# Mutating a minibinder against a bacterial nucleotidyltransferase domain-containing protein

The target is a nucleotidyltransferase domain-containing protein from bacteria.

Target sequence: MRKGYDYSINAKARETITMRYKRITEAVNRRFWNYVNDAAHSLYVGSYGRGAAINTSDIDILMLLPDAARKRFDAYAQNGQSAILQVVKDSIRETYATSNIRADGQVVKIIFTDGTKFEVVPSFKNRWPARDFTYPDANMGGRWLSTNLKAERCNGF

Starting binder sequence: QEPIELSYEEARSIAKRAKEEGKRRGVDLSWINLDSATHRLIGVLWYLSNGGKLPPELQKKLSRFLQ

The two are predicted to dock like this:
């Protein structure tokens, strides 16, 4: 019974998580990429481990956004990084109007009514020859952070 | 198209490798908390930027994400 019981609970929870992930991905893609797609530009980290189901409420999504959005929000006089996080939050709220959604730091956090939590980190793939990513940080008046291990961190403020 | 998923253990392992590589290269990634979901995702970005080898299955998944 334990194996069948765990499988049944895990399968239903996984179905719900997948549906929510797809709807979040679609909402963000519609807003930023201007087409309907529930899987493109996103990567999610499930809460379950390989050998055992971990029935937790924390799900993480990495969303790639178009470089044109980075340029547009970089042109803001102040804290375009917070502004782009707010737009991501608003796009998700169009789909999940009653959920608790907050944007701060580098992340948009969603708490669904059943207590499940999702975190969305928007990012931009830098153009060749750089292989790093840029992501927003709304703290310290707003800055763009880079994931280049070989470069000194640029102080964008 | 199918969603691209990492398990919790896969993402944590990738972020841990990013922290180890940062230490080897003198980049301070000690602020990356492997128990923080946000930090694990940022750690994945760092690794994708500067990473060494991944097991073939992970490499395939992450290549598809970057397309």

All structures and binding effects here are computed estimates, untested by experiment.

## L to D at position 6, F to H at position 65

Is this mutant worth pursuing for binding?

Prediction: No, it is expected to bind far worse than the starting design, which remains the running best. Originally, binder L6 rests on target L43 and V45, and binder F65 on target H41, S42, L43, L62 and L64. The mutant cannot be placed reliably, perhaps because more polar side chains suit these largely hydrophobic surfaces poorly.

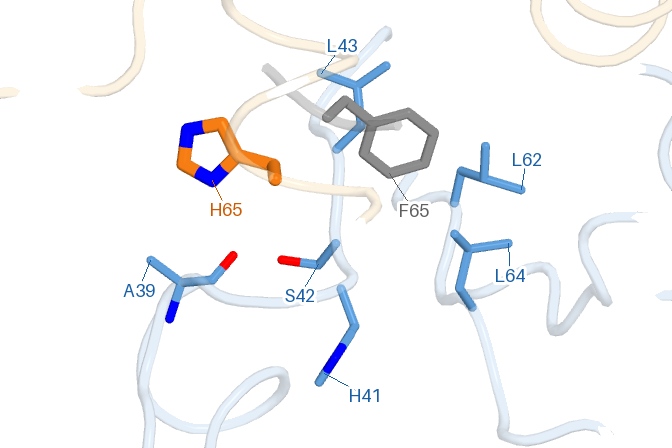
F to H at position 65, old side chain gray and new orange, with target H41, L43, L62 and L64 in blue. These views use one predicted model apiece and draw its polar contacts as dashes; the text follows the consensus of the predictions, so the two can differ.

## L to E at position 6, L to V at position 41

Which should bind more strongly, this mutant or the running best?

Prediction: The running best, by far. Its L6 covers target L43 and V45, and its L41 meets target D60, I61 and V121. No dependable arrangement emerges for the mutant. Burying a charge, shortening a hydrophobic side chain, or both may be responsible.

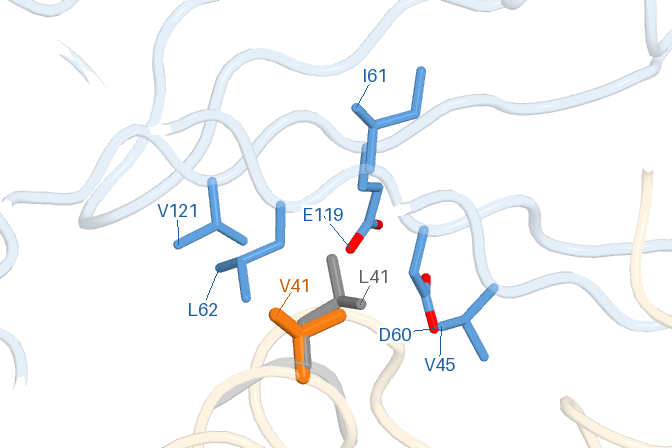
L to V at position 41, with target D60, I61 and V121.

## L to I at position 45, S to K at position 49

Could these mutations boost affinity?

Prediction: No, they likely reduce it sharply. Binder I45 still touches target L62 and F133, but binder S49's hydrogen bonds to target T147 give way to a bond from lysine to the backbone of target R131. The binder shifts and its L6, L41 and L48 lose contacts, suggesting that the new shapes fit poorly.

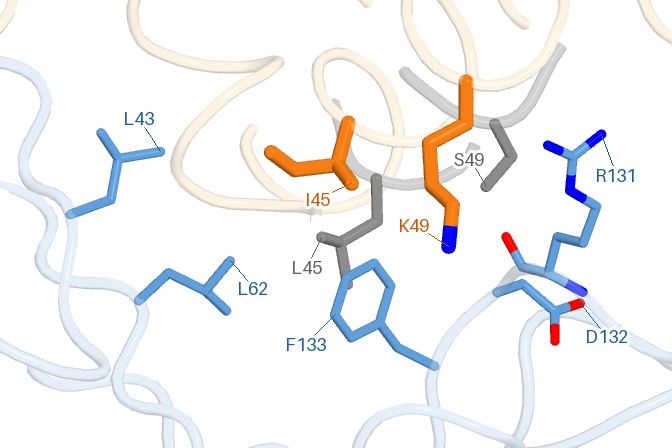
S to K at position 49 and L to I at position 45, the old binder overlaid on the new pose, with target L62, R131 and F133.

## L to E at position 41, L to V at position 48

Would one anticipate weaker binding than the running best's?

Prediction: Yes, much weaker binding is anticipated. Binder L41 lies against target D60, I61 and V121, and binder L48 against target F133. The mutant's placement is uncertain. Repulsion between glutamate and target D60 is plausible, though valine may contribute too.

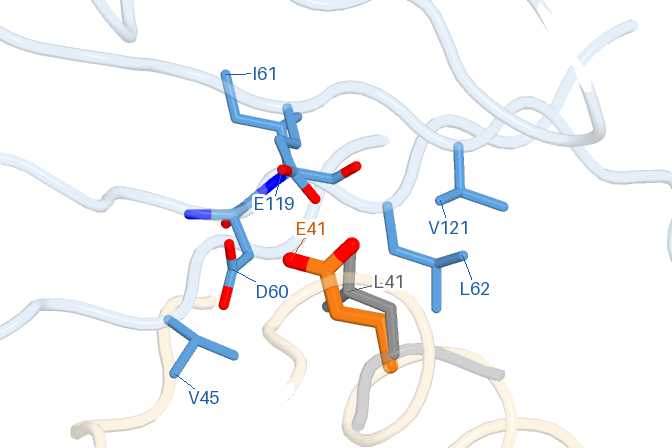
L to E at position 41, overlaid on the earlier pose, with target D60, I61 and V121.

## L to E at position 48, F to Q at position 65

Does this mutant merit pursuing for binding?

Prediction: No, modelled binding is worse. Binder position 48 lets go of target F133. Binder Q65 touches target A39 and makes a backbone hydrogen bond with target H41, but leaves target L43, L62 and L64, and the binder shifts. Lost hydrophobic packing probably outweighs the new contacts.

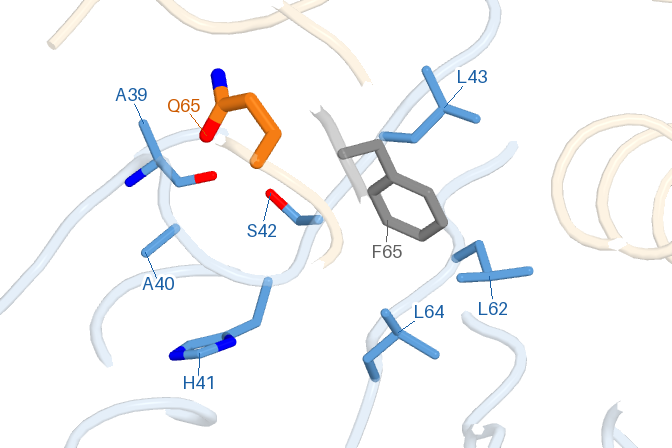
F to Q at position 65, with target A39, H41 and L43.

## I to F at position 4, F to R at position 65

Ranked against the running best, does this mutant bind more strongly?

Prediction: No, the running best is computed to be stronger. In the binder's strand, F4 preserves the contact with target L43 and backbone pairing with target Y44. Binder R65 hydrogen-bonds to the target backbone at A39 and S42 but abandons the target's leucines, making it the likelier cause.

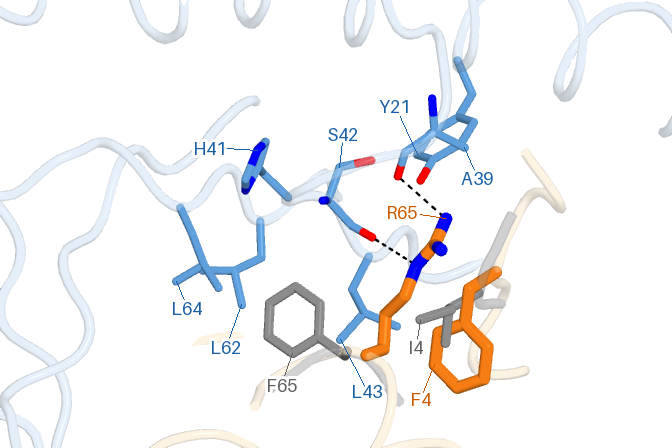
F to R at position 65 and I to F at position 4, with target A39, S42 and L43.

## E to W at position 10, L to A at position 29

Might this pair strengthen binding?

Prediction: No, binding likely stays level, and neither mutation is kept. Binder positions 10, in the first helix, and 29, in a loop, have no persistent target contact before or after. Contacts gained and lost elsewhere appear to balance.

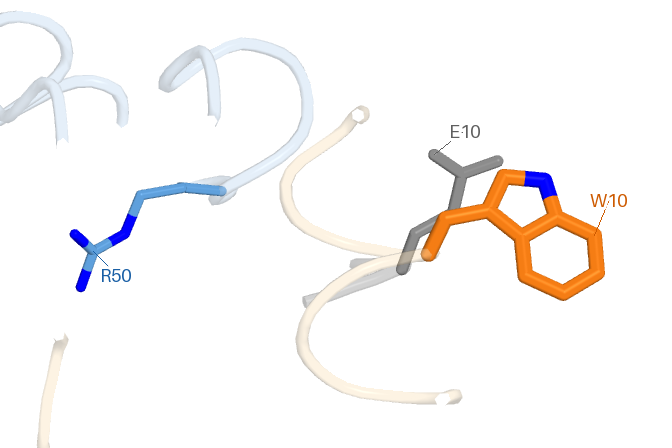
E to W at position 10, with target R50.

## R to K at position 25, L to Q at position 48

Should one expect this mutant to bind less well than the running best?

Prediction: Yes, weaker binding is expected. Binder position 25 loses only a glancing contact with target L149, while position 48 loses its packing against target F133. Glutamate at 48 loses that contact too, suggesting that the target's aromatic ring prefers a nonpolar neighbor.

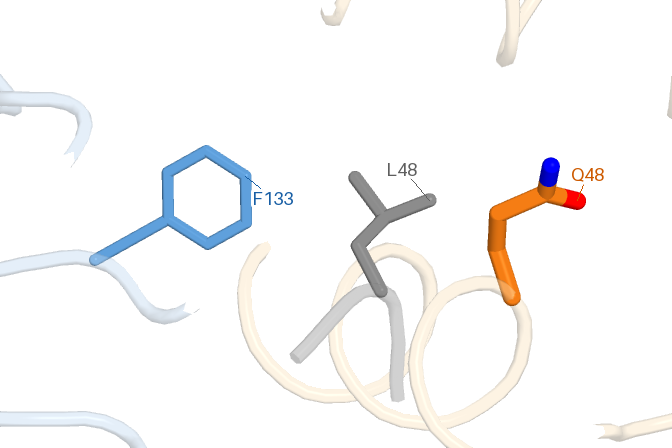
L to Q at position 48, with target F133.

## E to I at position 5, E to T at position 9

Is this pair worth pursuing for binding?

Prediction: No, predicted binding falls. Binder I5 still rests on target Y44 but cannot reproduce glutamate's hydrogen bond to it or the salt bridge with target R14. The shorter binder T9 only grazes target G49 and loses the bond to target R50's backbone. These polar losses could explain the decline.

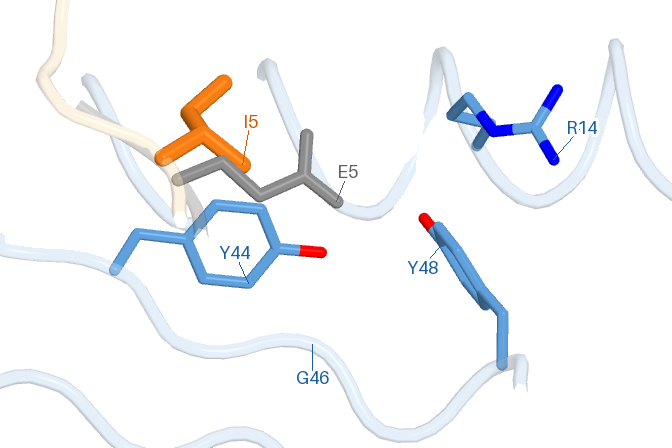
E to I at position 5, with target R14 and Y44.

## Y to F at position 8, R to E at position 25

Which ranks higher for binding, this mutant or the running best?

Prediction: The mutant is modelled as stronger and becomes the running best. In the binder's loop, R25 only brushes target L149, whereas E25 forms a salt bridge with target R153. Binder F8 lightly touches target V45 and G46, without tyrosine's backbone bond to the latter. The charge reversal offers a plausible explanation, but neither mutation is tested alone.

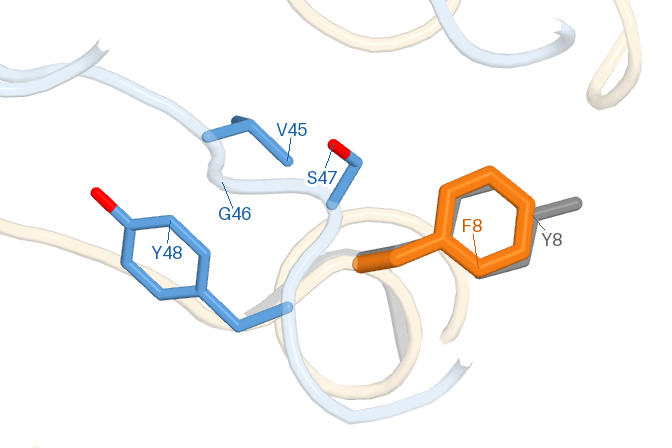
Y to F at position 8, with target V45 and G46.

## F to L at position 65, L to I at position 66

Could these mutations raise affinity?

Prediction: No, they likely lower it. Binder L65 retains target L43, L62 and L64 but misses target H41 and S42. Binder I66 keeps its backbone bond to target K125 but loses target F133. Hydrophobicity alone seems insufficient without the reach and shape to cover this patch.

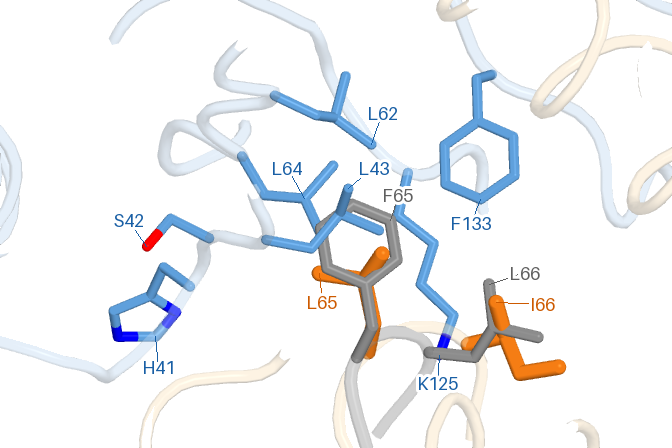
F to L at position 65 and L to I at position 66, with target H41, L43, K125 and F133.

## E to D at position 21, F to W at position 65

Would one anticipate a loss of binding relative to the running best?

Prediction: No, comparable binding is anticipated, and the running best stays. Binder W65 keeps phenylalanine's contacts, adding target F133 and a hydrogen bond to target H41's backbone. The shorter binder D21 loses target L149. A large aromatic seems acceptable at 65, although opposing effects could be cancelling.

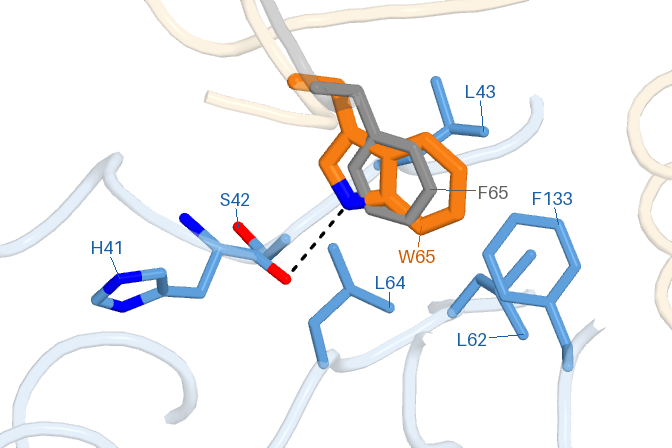
F to W at position 65, with target H41, L43 and F133.

## I to R at position 4, L to T at position 45

Is this mutant a promising route to better binding?

Prediction: No, it is expected to bind far worse. Binder I4 normally lies on target L43, and binder L45 on target L62 and F133. The mutant yields no trustworthy complex, so a penalty for polar groups on these nonpolar surfaces is only an inference.

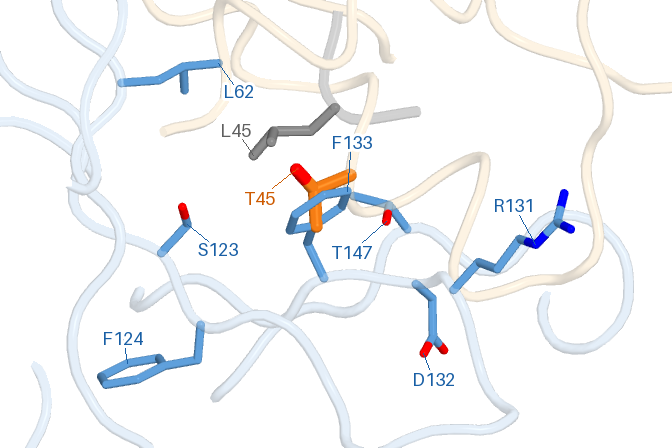
L to T at position 45, overlaid on the earlier pose, with target L62 and F133.

## A to M at position 11, L to I at position 62

Which should hold the target more tightly, this mutant or the running best?

Prediction: The running best is computed to bind more tightly. Binder M11 meets target V45 as alanine does, and binder position 62 still only skims target L43. The binder even gains contacts elsewhere, so the contacts do not explain the decline.

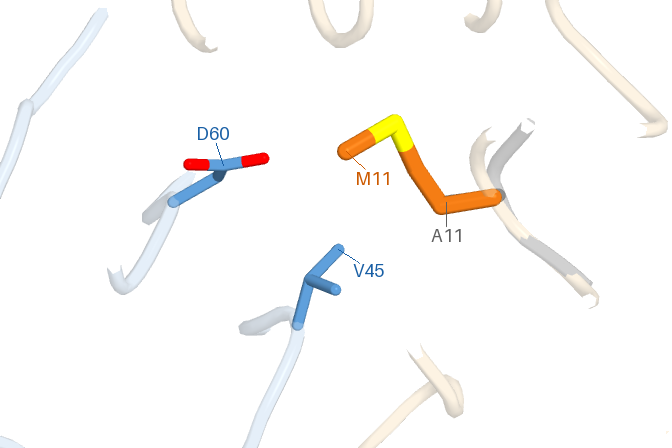
A to M at position 11, with target V45 and D60.

## A to P at position 37, L to A at position 45

Could this pair boost affinity?

Prediction: Yes, it likely boosts it greatly, and this mutant becomes the running best. In the binder's second helix, P37 settles against target D60, which alanine scarcely reaches. Binder A45 keeps target F133 but releases target L62. Binder L29 and W31 now meet target T147, while binder T38 trades a hydrogen bond with target E119 for packing on target V121. Proline may steady the helix's beginning and alanine may allow closer seating, but their contributions cannot be separated.

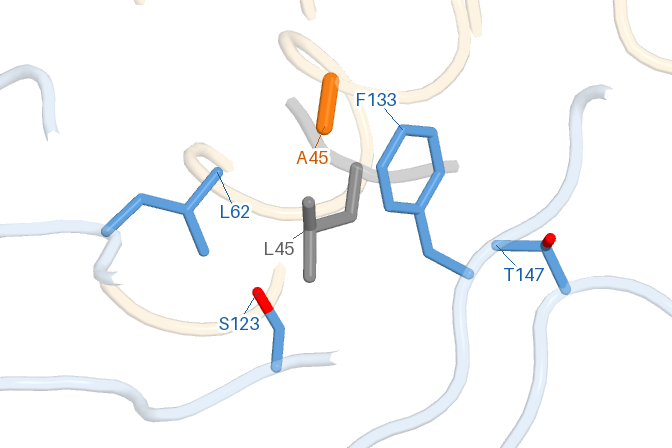
L to A at position 45, with target L62, F133 and T147.

## E to V at position 9, A to D at position 11

Should one anticipate poorer binding than the running best's?

Prediction: Yes, far poorer binding is anticipated. Binder position 9 remains marginal, near target G49, while binder D11 puts a charge against hydrophobic target V45. That mismatch may be costly, as may the lost salt bridge between binder R40 and target D60.

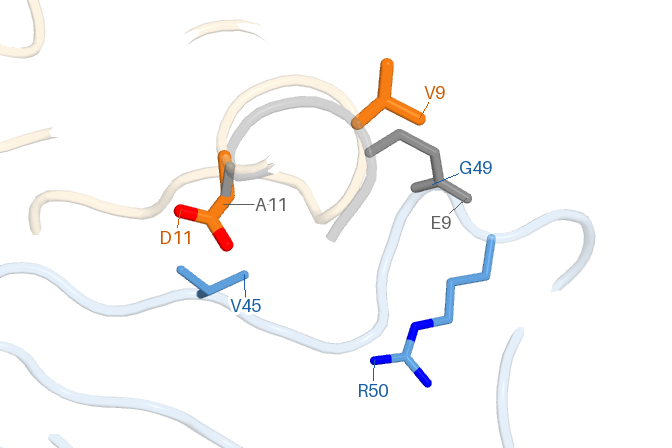
A to D at position 11 and E to V at position 9, with target V45, G49 and R50.

## L to A at position 6, F to M at position 8

Are these mutations worth pursuing for binding?

Prediction: No, modelled binding is far worse. Binder A6 keeps its backbone bonds to target Y44 and G46. Binder M8 meets target V45, losing the backbone bond to target G46 and packing on target R50 that F8 has in the running best. Binder R40 also loses its salt bridge to target D60, suggesting a disturbance that reaches the second helix.

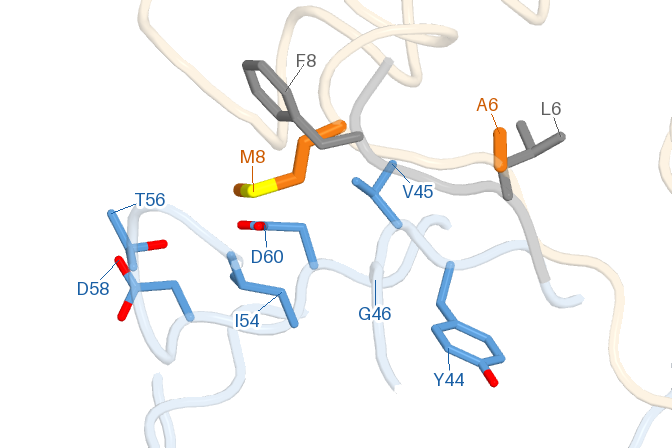
F to M at position 8 and L to A at position 6, with target Y44, V45 and G46.

## I to T at position 42, S to Y at position 49

Between this mutant and the running best, which should bind more strongly?

Prediction: The running best, by a wide margin. Binder T42 retains target Y135 and adds target T147. Binder Y49 keeps serine's current partners, target R131 and F133, and adds target K125, N126 and D132. Binder W46 loses its hydrogen bond to target D132, but the contacts do not readily explain so large a drop.

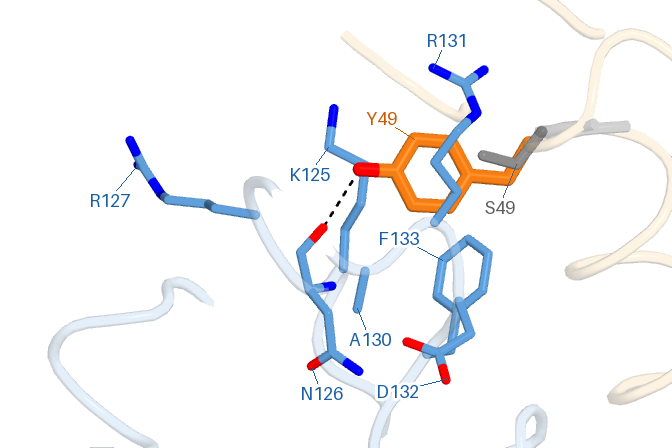
S to Y at position 49, with target K125, R131, D132 and F133.

## The best design and what the predictions favor

The best design, predicted to bind far better than the start, carries Y to F at position 8, R to E at position 25, A to P at position 37 and L to A at position 45.

Final binder sequence: QEPIELSFEEARSIAKRAKEEGKREGVDLSWINLDSPTHRLIGVAWYLSNGGKLPPELQKKLSRFLQ

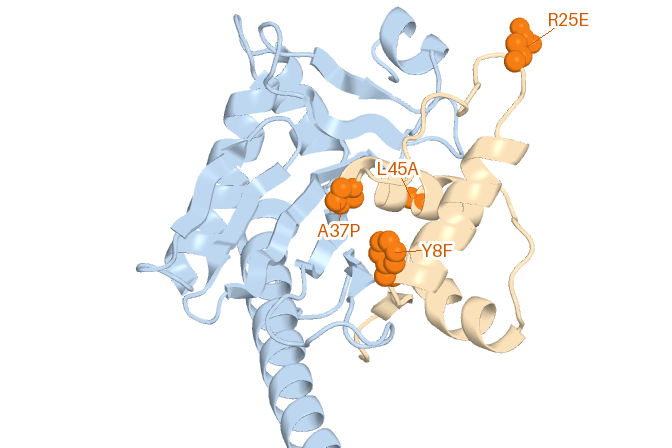
The final complex, target pale blue and binder pale orange, with mutated side chains as orange spheres.

The predictions favor a binder strand whose backbone pairs with target Y44 and G46, with hydrophobic residues at binder positions 4 and 6 and glutamate at 5 facing target R14. Nearby, they favor aromatic binder F8 and small, nonpolar binder A11, the latter against target V45.

In the second helix, they favor binder P37, R40 and L41 around target D60, hydrophobic binder I42 on target Y135, and small binder A45 and S49 beside target F133, with leucine retained at 48. The binder's loop benefits, apparently, from acidic E25, which ends up against target K150. Binder position 65 suits a large aromatic, F or W, over target L43, L62 and L64, with binder L66 on target F133.

The predictions disfavor polar or charged replacements at binder positions 6, 11, 41, 48 and 65, isoleucine or threonine at 45, and bulky residues at 49. Because the mutations come in pairs, each single-position preference remains an inference.